Designing a nanobody against the molybdopterin synthase sulfur carrier subunit

The target is the sulfur carrier subunit of molybdopterin synthase from Pseudomonadota.

Target sequence: MAKVVFTSGFARRYTGGVREFEVEAKNLRGVLKAMDALFPGLGAHLEEETTVAINGEYHETGYFQPVPPGAEVFFIPRIEGG

Starting nanobody: QVQLQESGGGLVQAGGSLRLSCAASGRTDSIKGMGWFRQAPGKEREFVAAITLDVPVKYDADSVKGRFAISRDNAKNTVYLQMNSLKPEDTAVYYCAASDSTAYLNLAERYDYWGQGTQVTVSS

Computed backbone of the complex, before any changes:
Amino acid sequence: MAKVVFTSGFARRYTGGVREFEVEAKNLRGVLKAMDALFPGLGAHLEEETTVAINGEYHETGYFQPVPPGAEVFFIPRIEGG
Amino acid sequence: QVQLQESGGGLVQAGGSLRLSCAASGRTDSIKGMGWFRQAPGKEREFVAAITLDVPVKYDADSVKGRFAISRDNAKNTVYLQMNSLKPEDTAVYYCAASDSTAYLNLAERYDYWGQGTQVTVSS
Repeated sequence: MAKVVFTSGFARRYTGGVREFEVEAKNLRGVLKAMDALFPGLGAHLEEETTVAINGEYHETGYFQPVPPGAEVFFIPRIEGG
Repeated sequence: QVQLQESGGGLVQAGGSLRLSCAASGRTDSIKGMGWFRQAPGKEREFVAAITLDVPVKYDADSVKGRFAISRDNAKNTVYLQMNSLKPEDTAVYYCAASDSTAYLNLAERYDYWGQGTQVTVSS
């Protein structure tokens, strides 16, 4: 299983304040599907509003990036200027 | 028609451990998620932990993070809550709940079936 982590602000907006999840998934797409099943619409928000760090390496959210067993998958909001 | 029966509650000293069980019976084939909630006297019922039953996803409240772990035994339609490093503030009635959906399992109103609760008392 992988550990999925959100920032506090993102969690307050979309997951009722829950920041950490344990998810069975083999790649980033599987993580997005799992999160969307828990919180309908969250998959799109993750793709559109975040970048992702998998064990500290940054990737575009939404790619078929492998998620090794036990990986930490940290979604970080992209803050666009106003 | 789903019936939920909690067990494993009791009195334990601070720092101790308990394992709660919730056995589901009846028409359990529609259940997609299960969770644990708790209610201390004079407080609102609060979310503790949840798990989805098909492809496992699990999560828990910050107040129990790293101390409690939810798990399941699909062969027996049972979910468990392993409670370690117990504190007096964990004292509450613990309720098992089941939903026919995976969505928003941290919200009590999303659950269709509830157990009667089991008392957990943590003494200092």

The target's site spans a strand (Glu20 to Val23), a helix (Ala34, Ala37, Leu38) and loop residues including Met1, Val18, Glu24, Phe39 and Pro40. The binder meets it mainly through CDR2 (here positions 52 to 59) and CDR3 (102 to 106), numbered sequentially rather than by an antibody scheme. Substitutions are always in the binder, and the parent is the best design so far. All structures and binding effects here are computed, and none is measured.

What follows from Leu53 to Trp, Val55 to Pro and Ala103 to Thr? They are expected to help, and this variant becomes the parent. Val55 only grazes target Glu24, whereas Pro55 rests on target Ala34 and Ala37. Thr103 adds target Leu38 to alanine's contact with Pro40. Position 53 has no stable contact either way. Better coverage of the helix may explain the gain, though contacts also shift elsewhere.

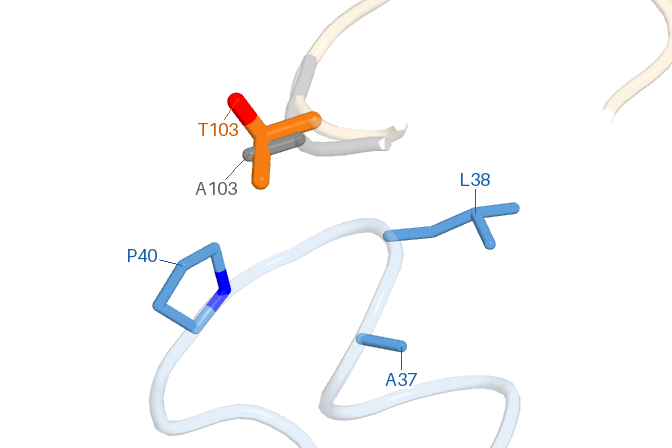
Ala103 to Thr, with the old side chain gray, the new one orange, and target Ala37, Leu38 and Pro40 blue. Throughout, dashed lines are the polar contacts of just the one model drawn; the text goes by what most predictions agree on, which may be fewer bonds.

How do Tyr59 to Lys and Tyr104 to Ile fare? They are expected to hurt greatly. In the parent, Tyr59 lies against target Val18, Phe21 and Leu38, and Tyr104 against target Phe39 and Pro40. The variant cannot be placed reliably, perhaps because both hydrophobic patches lose their aromatic partner.

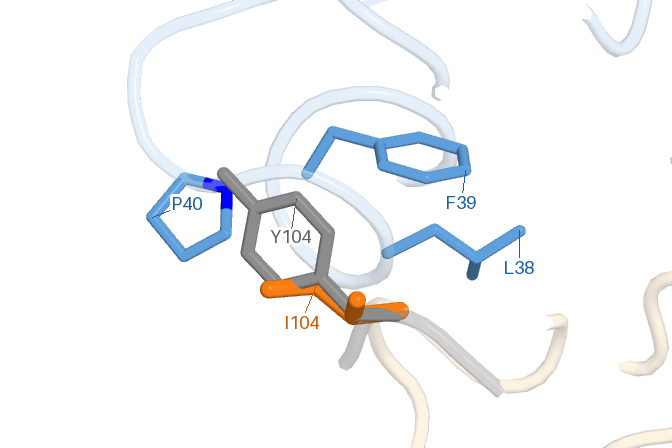
Tyr104 to Ile, overlaid on the parent's pose beside target Leu38, Phe39 and Pro40.

What about Pro55 to Arg with Pro56 to Ile? This pair is expected to hurt badly. Arg55 leaves the target's helix alanines and only brushes Met1, while Ile56 keeps the backbone hydrogen bond to target Glu24. A long, charged side chain probably suits that nonpolar helix surface poorly.

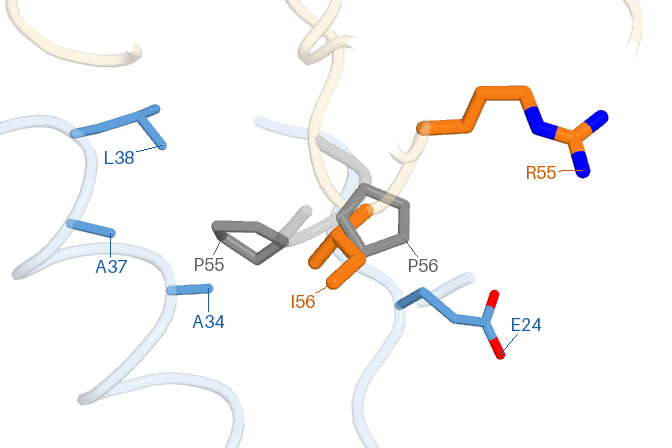
Pro55 to Arg and Pro56 to Ile, with target Glu24, Ala34 and Ala37.

What happens with Thr103 to Trp and Tyr104 to Ile? They are expected to hurt. Trp103 keeps target Pro40 but loses Leu38. Ile104 retains the backbone hydrogen bond to target Leu38 and the contact with Phe39, but no longer reaches Pro40.

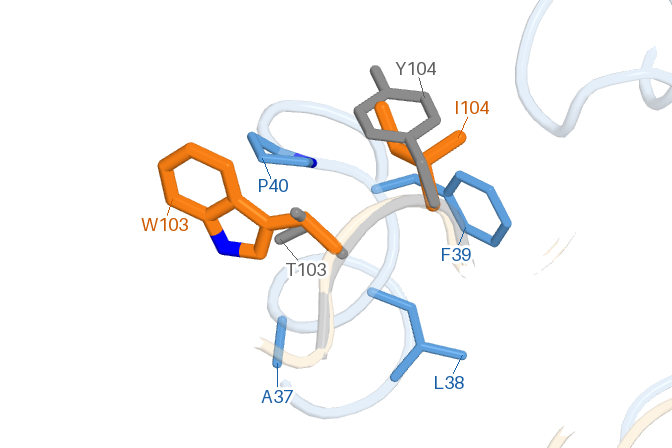
Thr103 to Trp and Tyr104 to Ile near target Leu38, Phe39 and Pro40.

Suppose Lys58 to Thr, Tyr59 to Gly and Thr103 to Leu come together? They are expected to hurt severely. No dependable pose emerges to compare with the parent, where Lys58 touches target Met1. Glycine removes the whole Tyr59 side chain from the target's hydrophobic patch, a plausible cause.

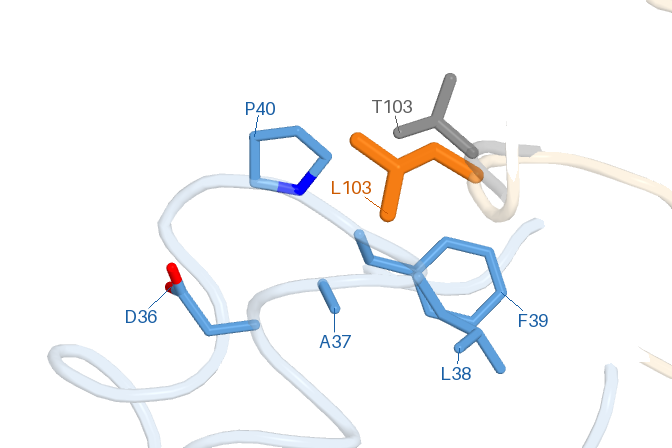
Thr103 to Leu, overlaid on the parent's pose near target Leu38 and Pro40.

How do Thr102 to Phe and Thr103 to Trp compare with the parent? The two rings are expected to hurt greatly. Phe102 touches target Ala37 but lacks the hydroxyl that bonded to its backbone. Trp103 makes such a bond instead, yet gives up threonine's packing against target Leu38 and Pro40.

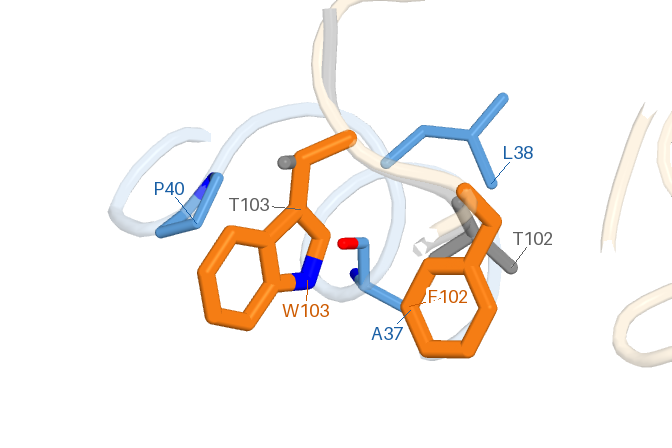
Thr102 to Phe and Thr103 to Trp beside target Ala37, Leu38 and Pro40.

What comes of Lys58 to Gln, Tyr59 to Asp and Thr103 to Ile? They are expected to hurt badly, and the variant's position is uncertain. Burying a charged aspartate where Tyr59 meets target Val18, Phe21 and Leu38 would likely be costly, though the other substitutions may contribute.

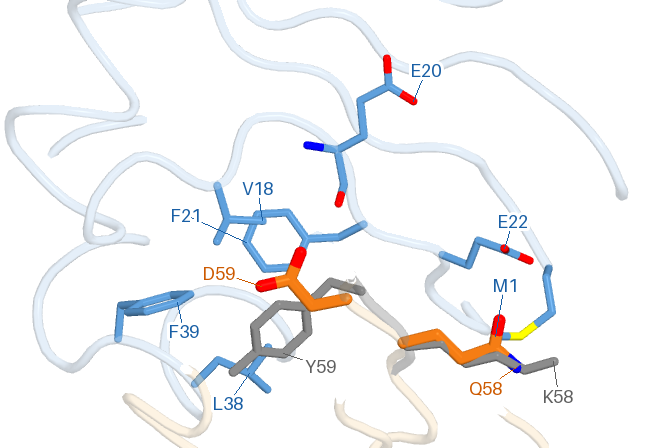
Lys58 to Gln and Tyr59 to Asp, overlaid on the parent's pose near target Met1, Phe21 and Glu22.

And Pro55 to Ala, Tyr104 to His and Asn106 to Ser? These are expected to hurt sharply. Ala55 loses the target helix, and His104 loses target Pro40. Asn106 bonds to the backbone of target Thr15 and touches Val18, whereas Ser106 merely skims both. The smaller side chains seem to fall short.

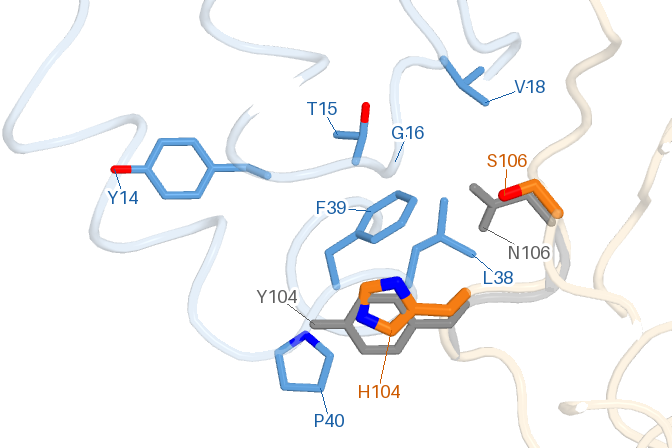
Tyr104 to His and Asn106 to Ser, with target Thr15, Val18, Phe39 and Pro40.

What do Pro55 to Gly, Lys58 to Thr and Thr103 to Ser do? Together they are expected to hurt greatly. No pose is trustworthy, but each trims a side chain that touched the target, and glycine may also loosen CDR2.

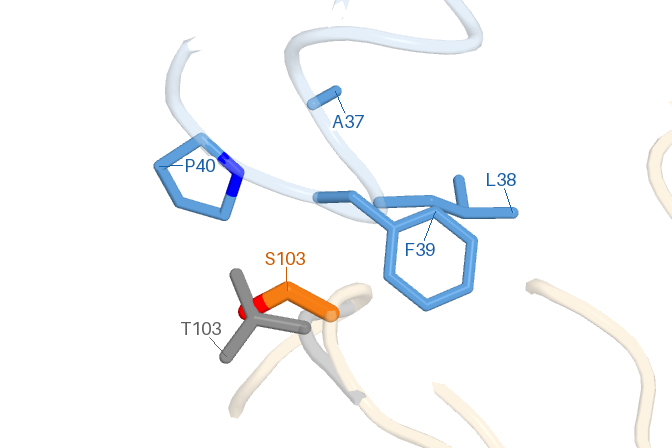
Thr103 to Ser, overlaid on the parent's pose beside target Leu38 and Pro40.

How about Thr52 to Asn, Tyr104 to Leu and Asn106 to Leu? This set is expected to hurt severely. Asn52 makes firmer contact with target Leu38, but binder Thr103 loses it. Leu104 misses target Pro40, and Leu106 trades the bond to target Thr15 and contact with Val18 for packing against Phe39.

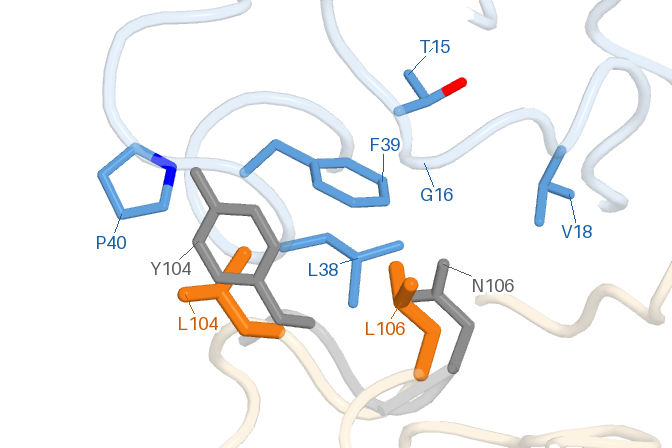
Tyr104 to Leu and Asn106 to Leu near target Thr15, Phe39 and Pro40.

What follows from Asp54 to Glu and Pro56 to Ile? They are expected to help, making this variant the new parent. Position 54 has no lasting contact before or after. Ile56 keeps proline's backbone bond and packing with target Glu24 and also reaches Met1. That added nonpolar contact may explain the gain, and suggests Arg55 was the trouble when Ile56 appeared earlier.

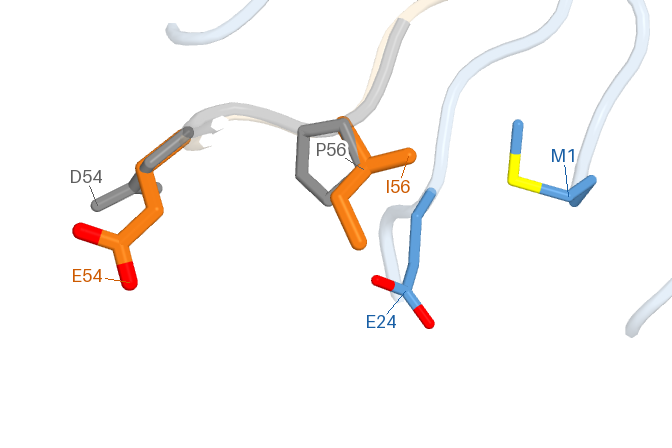
Asp54 to Glu and Pro56 to Ile, with target Met1 and Glu24.

How do Pro55 to Val, Thr103 to Ala and Asn106 to Pro fare? They are expected to hurt badly. Val55 loses target Ala37, and Ala103 loses target Leu38. Pro106 replaces a now loosely engaged asparagine and meets target Phe39, while binder Lys65 forms a salt bridge with target Glu20, but these gains apparently cannot compensate.

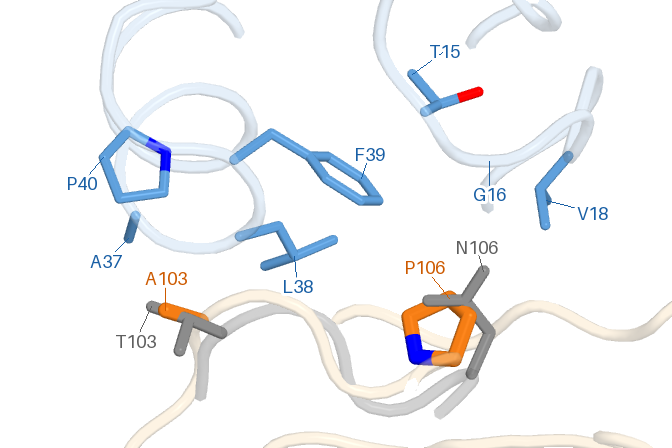
Thr103 to Ala and Asn106 to Pro beside target Leu38, Phe39 and Pro40.

What about Tyr59 to Arg with Thr102 to Val? The pair is expected to hurt greatly. Arg59 keeps target Val18 and Phe21 but loses Leu38. Val102 touches that leucine, yet with a methyl in place of threonine's hydroxyl it cannot bond to target Ala37.

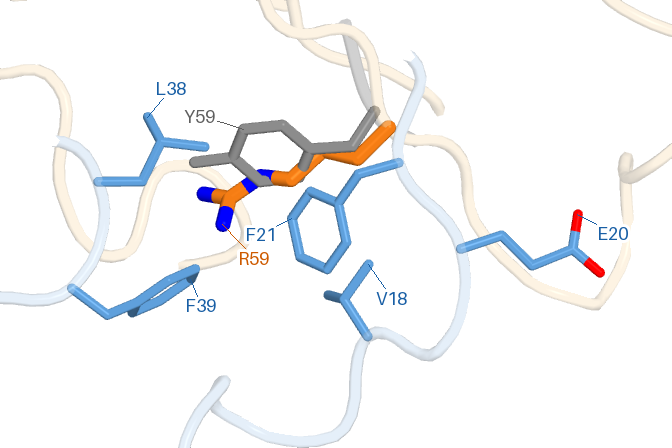
Tyr59 to Arg near target Val18, Phe21 and Leu38.

What happens with Thr52 to Gln, Thr102 to Ser and Tyr104 to Phe? Though chemically mild, they are expected to hurt severely. Position 52 still only grazes target Leu38. Ser102 loses the bond to target Ala37, so a hydroxyl alone seems insufficient. Phe104 loses target Pro40, and binder Pro55 slips off target Ala37.

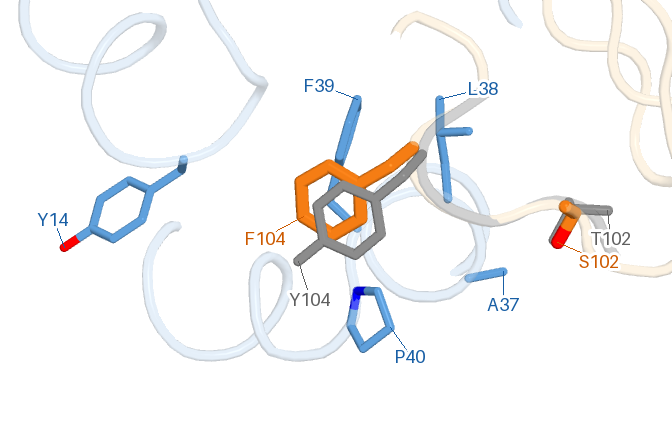
Thr102 to Ser and Tyr104 to Phe, with target Ala37, Phe39 and Pro40.

And Ile56 to Pro with Val57 to Thr? These are expected to hurt sharply. Pro56 gives up target Met1, while Thr57 keeps target Val23 and Leu38 but loses Phe21. Its hydroxyl is probably unwelcome among those hydrophobic residues.

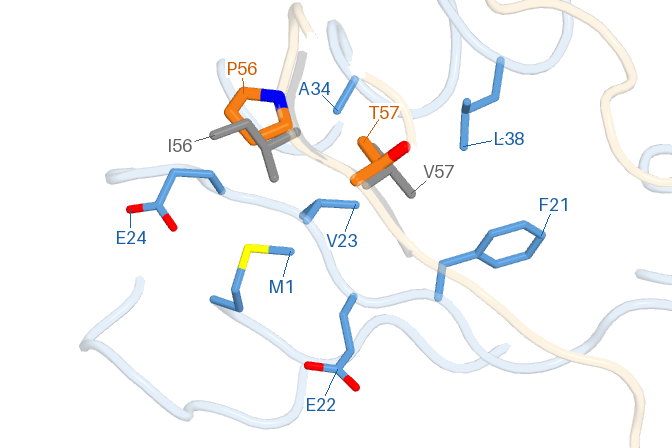
Ile56 to Pro and Val57 to Thr beside target Met1, Phe21, Val23 and Glu24.

What do Thr103 to Ser and Tyr104 to Val do? They are expected to hurt. Ser103 exchanges packing against target Leu38 and Pro40 for a hydrogen bond to the Ala37 backbone. Val104 keeps its backbone bond and target Phe39 but also loses Pro40.

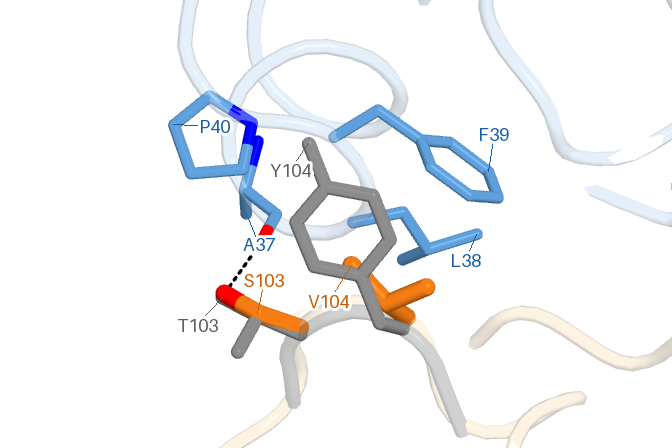
Thr103 to Ser and Tyr104 to Val near target Ala37, Phe39 and Pro40.

What comes of Pro55 to Ile, Tyr104 to Asn and Asn106 to Pro? The combination is expected to hurt greatly. Ile55 loses target Ala37, and Asn104 loses target Pro40. Pro106 settles against target Val18 and Phe39, but binder Ile56 and Thr103 lose target Met1 and Leu38, respectively.

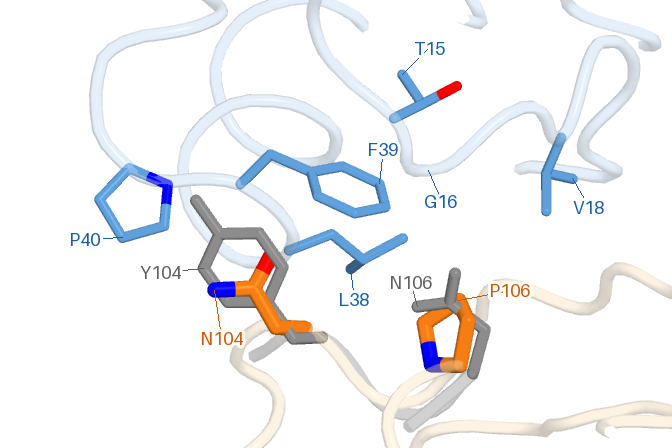
Tyr104 to Asn and Asn106 to Pro, with target Val18, Phe39 and Pro40.

The best design overall carries Trp53, Glu54, Pro55, Ile56 and Thr103. It is predicted to be far better than the start, with a confidently modelled interface.

Final nanobody: QVQLQESGGGLVQAGGSLRLSCAASGRTDSIKGMGWFRQAPGKEREFVAAITWEPIVKYDADSVKGRFAISRDNAKNTVYLQMNSLKPEDTAVYYCAASDSTTYLNLAERYDYWGQGTQVTVSS

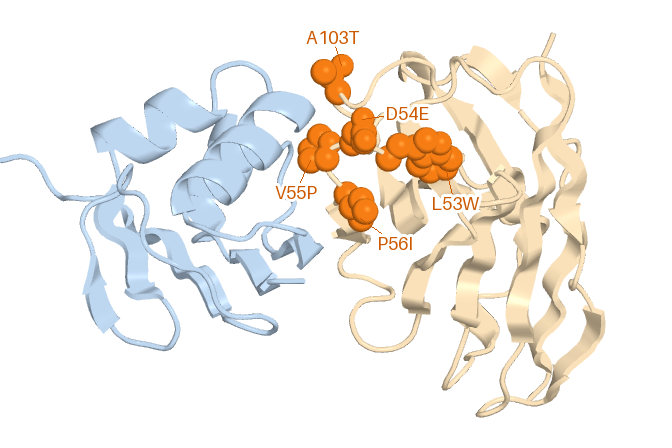
The final complex, target pale blue and binder pale orange, with side chains that differ from the start as orange spheres.

The predictions favor a binder that covers the target's hydrophobic surface while bonding to its backbone. In CDR2, that means proline at 55 against the helix, isoleucine at 56 reaching target Met1, and valine at 57 and tyrosine at 59 over target Phe21 and Leu38, with the backbones of 56 and 58 paired to target Glu24 and Glu22. In CDR3, they favor threonine at 102 for its bond to target Ala37, threonine at 103 for compact packing, and tyrosine at 104 across target Phe39 and Pro40.

They disfavor charge or glycine at 55 and 59, a polar residue at 57, bulky rings at 102 and 103, and every replacement tried for Tyr104. Because the substitutions always come in groups, each single-position preference remains an inference.